Mutating a nanobody against a helix-turn-helix protein

The target was a helix-turn-helix type 11 domain-containing protein from Clostridiaceae.

Target sequence: MSKIGISLKILNILLDENIHKTDEISEKVEIPKRIVRWYINGLLEAGMYIESFTGRYGGYVLKKEYCQNNVYKLLTSKSNIKNSAT

Starting nanobody, numbered sequentially along the chain: EVQLVESGGGLVQPGRSLTLSCAASGFTVSNYKHGWYRQAPGKQRELVAAIGRNLPAYADSVKGRFTISRDNAKNSIYLQMNSLRPEDTALYYCARFGPNGYDDDDAVWGQGTQVTVSS

Predicted complex (target, then binder):
């Protein structure tokens, strides 16, 4: 799977704004746990706000309202875009 | 000196509610980030709720049913658990994270309080 494909799969998991364990993400996306952090760092660089819970029982949670403004608009305008296209 | 003591666990029927309490001593709860974790028999400990700056947040399995809160006057953290299911059966731990993140390796842990959901 491409780097962009993996990043989008991880983002899709995090879009519900719930805490997702690193093990869960690793299993769902089929990448090693240590590699999950590399993709999370990429999403952070893209302007997403992702809180990290580190250590043995760690995980991640996306908070849309704290993303950079352009990313926030993108992540929260899905229904507006869908309505416009329909 | 620094201590977290959980209470409020017990045996309850499915669909019922429980409130877990975490009494803190040796520090002020408002100065730290906190979490509730649980560990079912044979399973890895997991974060179910966290409170702090830009939070609260919840695990998917408990969102909409559990609410984490803080009472600064009582120096305590709470977990309100509604609509309990047998799958919520676990030993529940309160945690205080360090000042610079949500790292469970540096956390202060309570001893845990058992919640058993069974008919």
């Amino acid at each position: 799977m491409s780097k962009i494909g993996i990043s989008l799969k991880i983002l899709n998991i995090l879009l519900d704004e719930n805490i997702h364990k690193t093990d869960e993400i690793s299993e769902k996306v089929e990448i090693p746990k240590r590699i999950v952090r590399w993709y999370i760092n990429g999403l952070l660089e893209a302007g997403m706000y992702i809180e990290s819970f580190t250590g043995r029982y760690g995980g991640y949670v996306l908070k849309k309202e704290y993303c950079q403004n352009n990313v926030y608009k993108l992540l929260t305008s899905k229904s507006n875009i869908k309505n416009s296209a329909t | 000196e620094v201590q977290l003591v959980e209470s409020g666990g017990g045996l309850v029927q499915p669909g019922r509610s429980l409130t877990l309490s975490c009494a803190a001593s040796g520090f002020t709860v408002s100065n730290y980030k906190h979490g509730w974790y649980r560990q079912a028999p044979g399973k890895q400990r997991e974060l179910v709720a966290a409170i702090g700056r830009n939070l609260p947040a919840y695990a998917d399995s408990v969102k909409g049913r559990f609410t984490i809160s803080r009472d600064n006057a009582k120096n305590s953290i709470y977990l309100q658990m509604n609509s309990l299911r047998p799958e919520d059966t676990a030993l529940y731990y309160c945690a205080r994270f360090g000042p610079n993140g949500y790292d469970d390796d540096d956390a202060v842990w309570g001893q845990g309080t058992q919640v058993t959901v069974s008919s």

All structures and binding outcomes here were computed, not measured.

1. Once leucine 55 to valine and phenylalanine 97 to aspartate were introduced, the predicted interaction with the target was undermined. Leu55, in CDR2, had rested against the target's Phe53, which Phe97 in CDR3 only grazed. The variant could not be placed reliably, so lost hydrophobic contact was only a possible explanation. The starting design remained the incumbent.

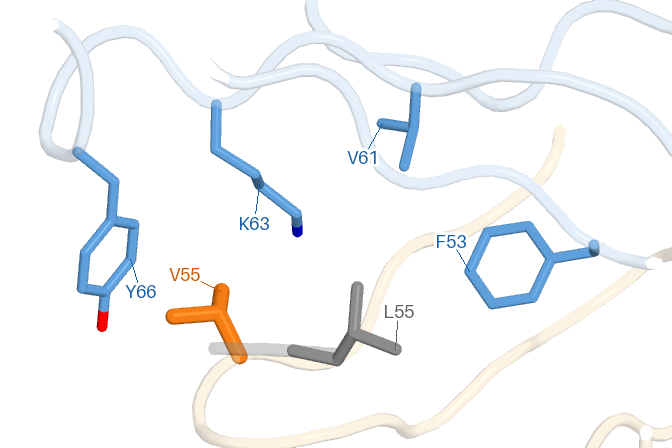
Leucine 55 to valine near target Phe53 and Val61, with the old side chain gray, the new one orange and target residues blue. Only one of the repeated predictions is pictured each time, with dashes for its possible hydrogen bonds; some don't hold up in repeat predictions, and the text doesn't count them.

2. The variant with leucine 55 to arginine and aspartate 103 to asparagine was predicted to be a stronger binder than the incumbent. Arg55 traded leucine's contact with target Phe53 for salt bridges to Glu17 and Glu65, and lay against target Lys63 with a backbone hydrogen bond. In CDR3, Asn103 only brushed target Thr54, where aspartate had sat closer. Pairing a long, positive side chain with two acids seemed the likelier benefit, though the mutations were not separated. Both were carried forward.

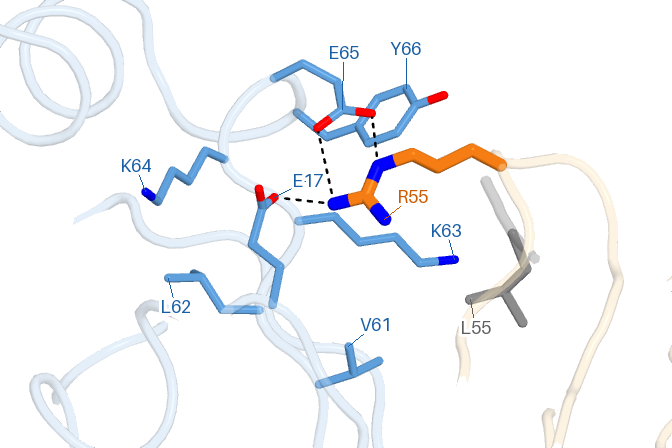
Leucine 55 to arginine, with target Glu17, Lys63 and Glu65.

3. The computed effect of tyrosine 102 to glycine with asparagine 103 to tyrosine was strongly unfavorable. In CDR3, Tyr102 had covered target Glu51 and Phe53, hydrogen-bonded to Glu51 and paired its backbone with target Thr54. Gly102 paired with target Gly55 instead, and Tyr103 leaned on that same residue. The binder's Asp104 also lost its bonds to target Thr54 and Tyr57, suggesting that the loop had slipped.

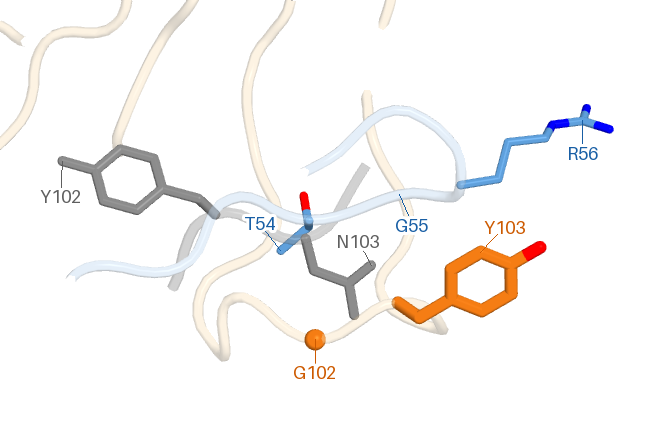
Tyrosine 102 to glycine and asparagine 103 to tyrosine near target Thr54, Gly55 and Arg56, with the old binder laid onto the new pose.

4. Against the target, the variant with arginine 55 to aspartate and asparagine 103 to leucine was predicted to perform far worse than the incumbent. No trustworthy arrangement of the complex emerged. An acid replacing the partner of target Glu17 and Glu65 could turn attraction into repulsion, although Leu103 may have contributed too.

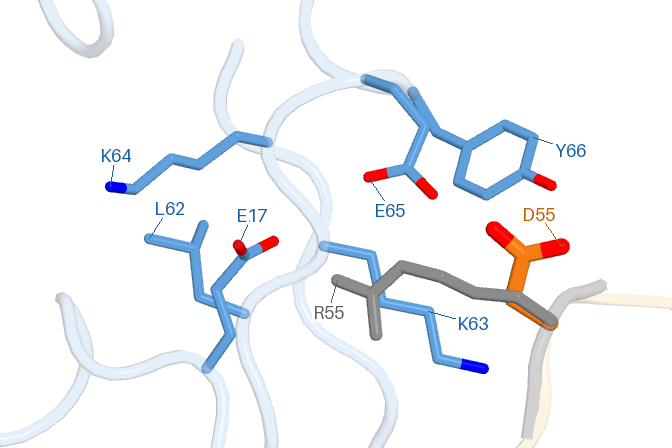
Arginine 55 to aspartate near target Glu17 and Glu65, with the variant laid onto the earlier design's pose.

5. With tyrosine 102 to glutamine in place, the modelled binder appeared to underperform the incumbent by a wide margin. Glutamine kept a backbone hydrogen bond to target Thr54 but none of the contacts with Glu51 and Phe53. The salt bridge from binder Glu46 to target Lys21 also disappeared, as did the backbone pairing of binder Asp104. A flexible amide apparently could not stand in for a broad aromatic face.

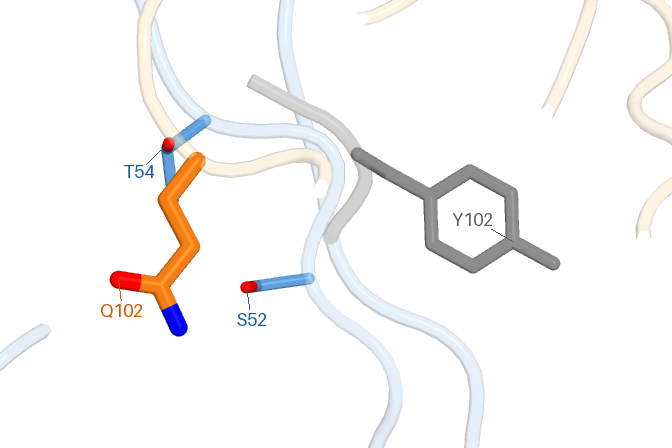
Tyrosine 102 to glutamine near target Ser52 and Thr54, with the old binder laid onto the new pose.

6. For the tyrosine 102 to glycine variant, predicted binding deteriorated. A backbone bond to target Thr54 survived, but the contacts with target Glu51 and Phe53 went with the ring, and binder Asp104 lost its bonds to target Thr54 and Tyr57. The penalty was milder than in design 3, hinting that Tyr103 had added a cost there. The contacts did not clearly explain why glycine hurt less than glutamine.

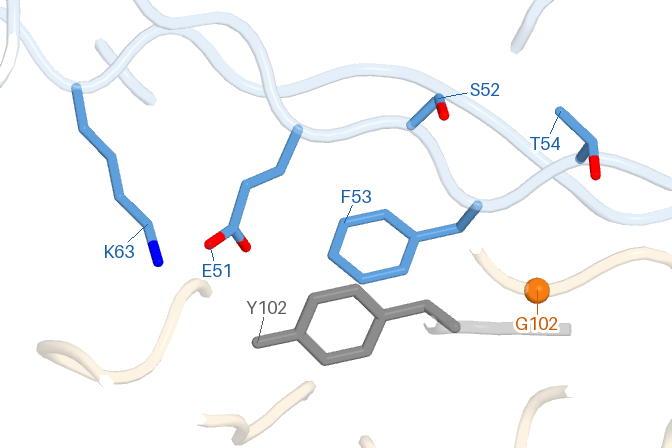
Tyrosine 102 to glycine, with target Glu51, Phe53 and Thr54.

7. Once arginine 55 to methionine and tyrosine 102 to phenylalanine were made, the computed interaction weakened. Uncharged Met55 gave up the salt bridges to target Glu17 and Glu65 and merely skimmed target Lys63 and Tyr66. Phe102 preserved the ring contacts and backbone pairing but had no hydroxyl to bond with target Glu51. Either polar loss could have mattered.

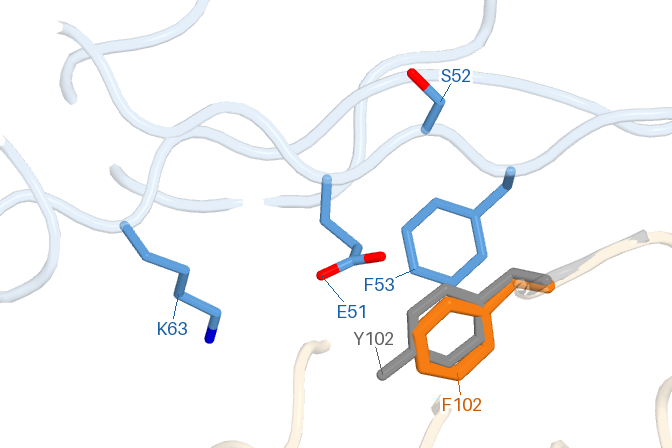
Tyrosine 102 to phenylalanine, with target Glu51 and Phe53.

8. The variant with tyrosine 102 to phenylalanine and aspartate 104 to serine was predicted to be a much weaker binder than the incumbent. Its position on the target was uncertain. Asp104 had hydrogen-bonded to the backbone of target Arg56 and Tyr57, a job suited to a carboxylate, which can accept bonds from neighboring amides. Shorter, neutral serine may have failed at that, but it was not tested apart from Phe102.

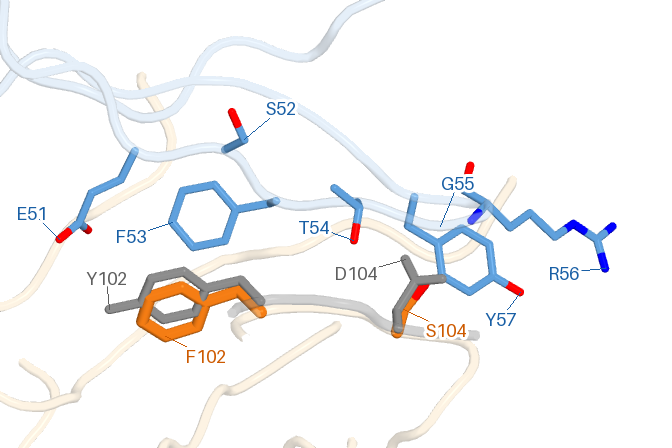
Aspartate 104 to serine and tyrosine 102 to phenylalanine, along the target stretch from Glu51 to Tyr57.

9. The predicted effect of asparagine 54 to proline with arginine 55 to valine was highly unfavorable. Both new residues touched target Tyr66, with Pro54 also meeting target Tyr49 and Val55 meeting target Lys63. Gone were asparagine's hydrogen bonds to target Tyr49 and Glu51, and arginine's salt bridges. Nonpolar contact seemed a poor exchange on this charged patch.

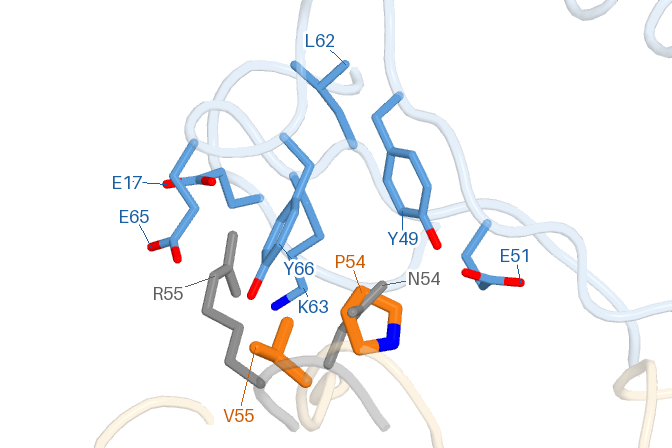
Arginine 55 to valine and asparagine 54 to proline, with target Glu17, Tyr49, Glu51, Glu65 and Tyr66.

10. Against the target, the asparagine 54 to threonine variant performed better than the incumbent in the predictions. The new threonine kept the hydrogen bond to target Glu51, exchanged the one to target Tyr49 for one to target Lys63, and nestled against both Tyr49 and Tyr66. Binder Arg55 gained a backbone bond to target Tyr66. Threonine's hydroxyl and methyl groups plausibly suited a site that mixes charges with aromatic rings. This design became the incumbent.

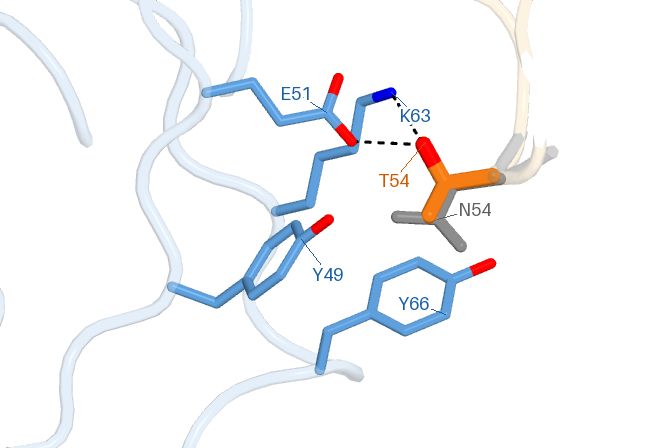
Asparagine 54 to threonine, with target Tyr49, Glu51, Lys63 and Tyr66.

11. With threonine 54 to asparagine and asparagine 103 to aspartate in place, the binder was predicted to underperform the incumbent. Asn54 returned to its earlier contacts, losing the bond to target Lys63, and binder Arg55 lost its bond to target Tyr66. Asp103 gained a hydrogen bond to target Thr54. Undoing design 10 could account for the decline, so the preference at binder position 103 stayed unclear.

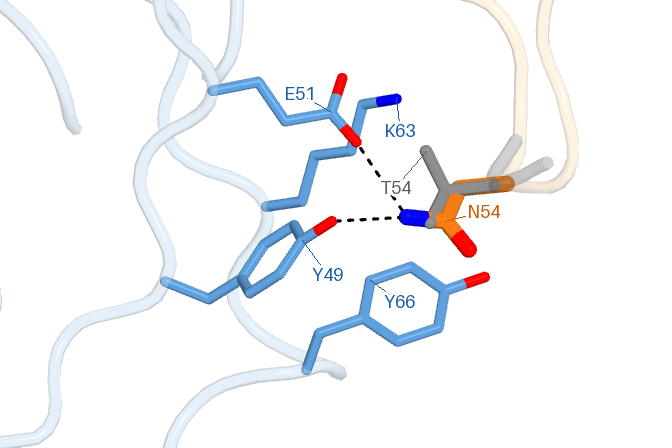
Threonine 54 to asparagine, with target Tyr49, Glu51, Lys63 and Tyr66.

12. For the tyrosine 102 to histidine variant, computed binding deteriorated sharply. Histidine made only glancing contact with target Ser52 and Thr54, abandoning Glu51, Phe53 and the backbone pairing. Elsewhere, the binder's Glu46, Asp104 and Trp109 lost their links to target Lys21, Thr54 and Tyr57, respectively. A smaller, more polar ring was apparently not enough to keep CDR3 seated.

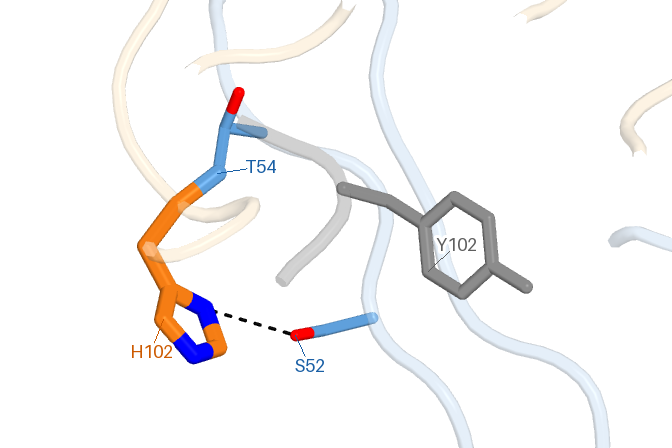
Tyrosine 102 to histidine near target Ser52 and Thr54, with the old binder laid onto the new pose.

13. Once arginine 55 to histidine and aspartate 104 to methionine were introduced, the predicted interaction was severely undermined. The variant had no dependable placement from which to read new contacts. Histidine is shorter than arginine and mostly neutral, so it would probably pair poorly with target Glu17 and Glu65, while methionine lacks the carboxylate that had held the target's loop. Their shares of the damage could not be separated.

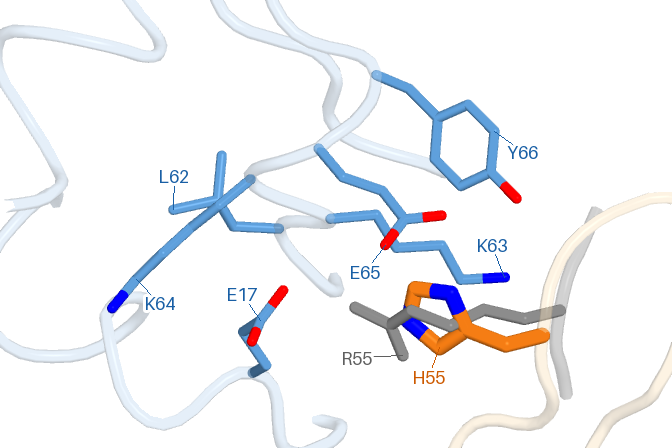
Arginine 55 to histidine, with target Glu17, Lys63 and Glu65.

14. The modelled effect of alanine 50 to tyrosine with arginine 55 to glutamate was unfavorable. In CDR2, Ala50 had touched only target Phe53, whereas Tyr50 also reached Ile19, Glu51 and Val61 and hydrogen-bonded to target Glu51 and Lys63. Glu55 bonded to target Tyr66 but lost the salt bridges and brought a negative charge close to target Glu65. The charge reversal may have outweighed any benefit from the larger ring.

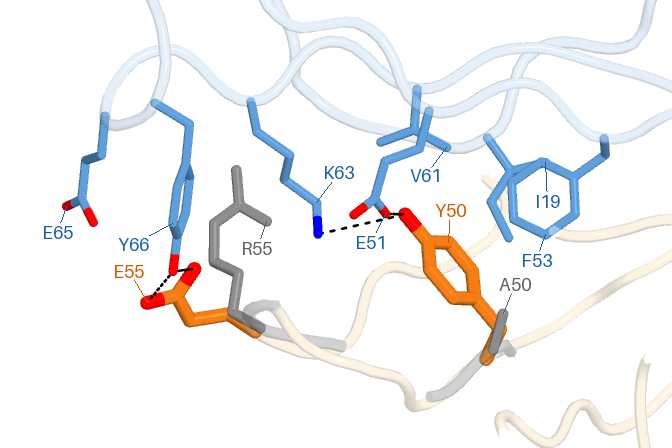
Arginine 55 to glutamate and alanine 50 to tyrosine, with target Ile19, Glu51, Phe53, Glu65 and Tyr66.

15. Against the target, the variant with arginine 55 to serine and alanine 57 to valine was predicted to perform far worse than the incumbent. Ser55 retained the backbone bonds to target Lys63 and Tyr66 but no salt bridges. Val57 added target Phe53 to alanine's contacts with Ile19 and Val61, while binder Glu46 lost its bridge to target Lys21. The missing charge pairs were a likely cause, though valine's bulk could also have disturbed the fit.

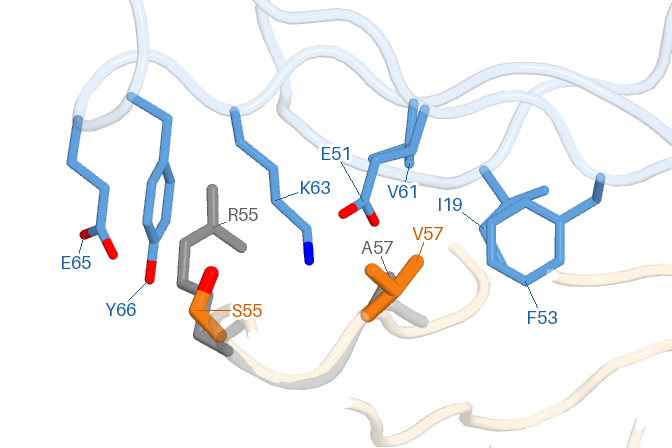
Arginine 55 to serine and alanine 57 to valine, with target Ile19, Phe53, Val61, Lys63 and Glu65.

16. With alanine 59 to isoleucine and aspartate 105 to threonine in place, the modelled binder appeared to outbind the incumbent. Ala59 in CDR2 had scarcely reached target Asn18 and Ile19, whereas the larger Ile59 settled against Ile19. Thr105 in CDR3 stayed at the fringe, near target Thr54 and Gly55. Added hydrophobic contact was a reasonable explanation, but neither mutation was tested alone. Both were kept.

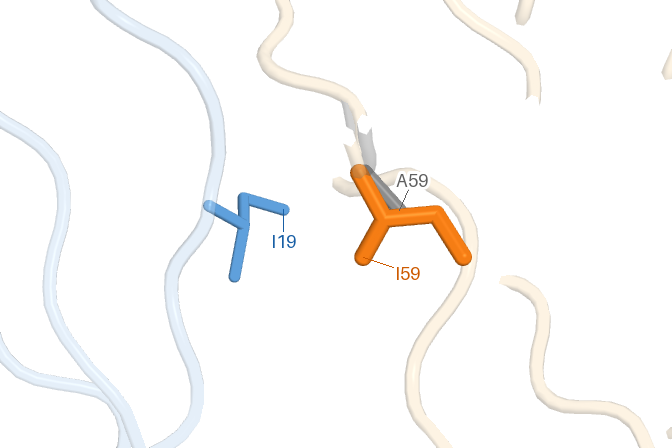
Alanine 59 to isoleucine, with target Ile19.

Design 16 was the best of the series, with far better predicted binding than the start. It carried asparagine 54 to threonine, leucine 55 to arginine, alanine 59 to isoleucine, aspartate 103 to asparagine and aspartate 105 to threonine.

Final sequence: EVQLVESGGGLVQPGRSLTLSCAASGFTVSNYKHGWYRQAPGKQRELVAAIGRTRPAYIDSVKGRFTISRDNAKNSIYLQMNSLRPEDTALYYCARFGPNGYNDTDAVWGQGTQVTVSS

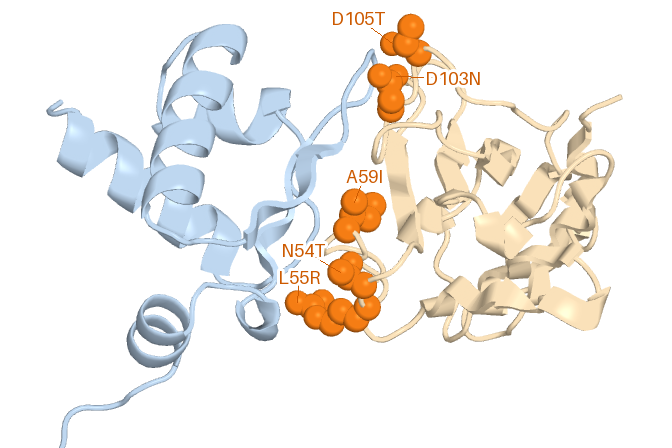
The final complex, with the target pale blue, the binder pale orange and side chains that differ from the start as orange spheres.

In CDR2, the predictions favored a long, positive arginine at binder position 55 to bridge target Glu17 and Glu65. Beside it, they favored threonine at 54, which combined hydrogen bonds with contact against target Tyr49 and Tyr66. A hydrophobic isoleucine at 59 appeared to suit target Ile19, although its support, like that for binder Asn103 and Thr105, came from paired mutations.

In CDR3, they favored tyrosine at 102 over target Glu51 and Phe53 and, on less direct evidence, aspartate at 104 against the backbone of the adjoining target loop. Other parts of the modelled interface were never varied: the binder's framework residues Tyr37, Gln44, Arg45 and Trp109 gathered around target Tyr57, Glu46 paired with target Lys21, and Leu47 covered target Ile19 and Phe53.

The predictions argued against glycine, glutamine or histidine at binder position 102, and every design that replaced Arg55 or Asp104 fell behind, always with a second mutation present. Extra nonpolar contact did not rescue any design that gave up arginine's salt bridges.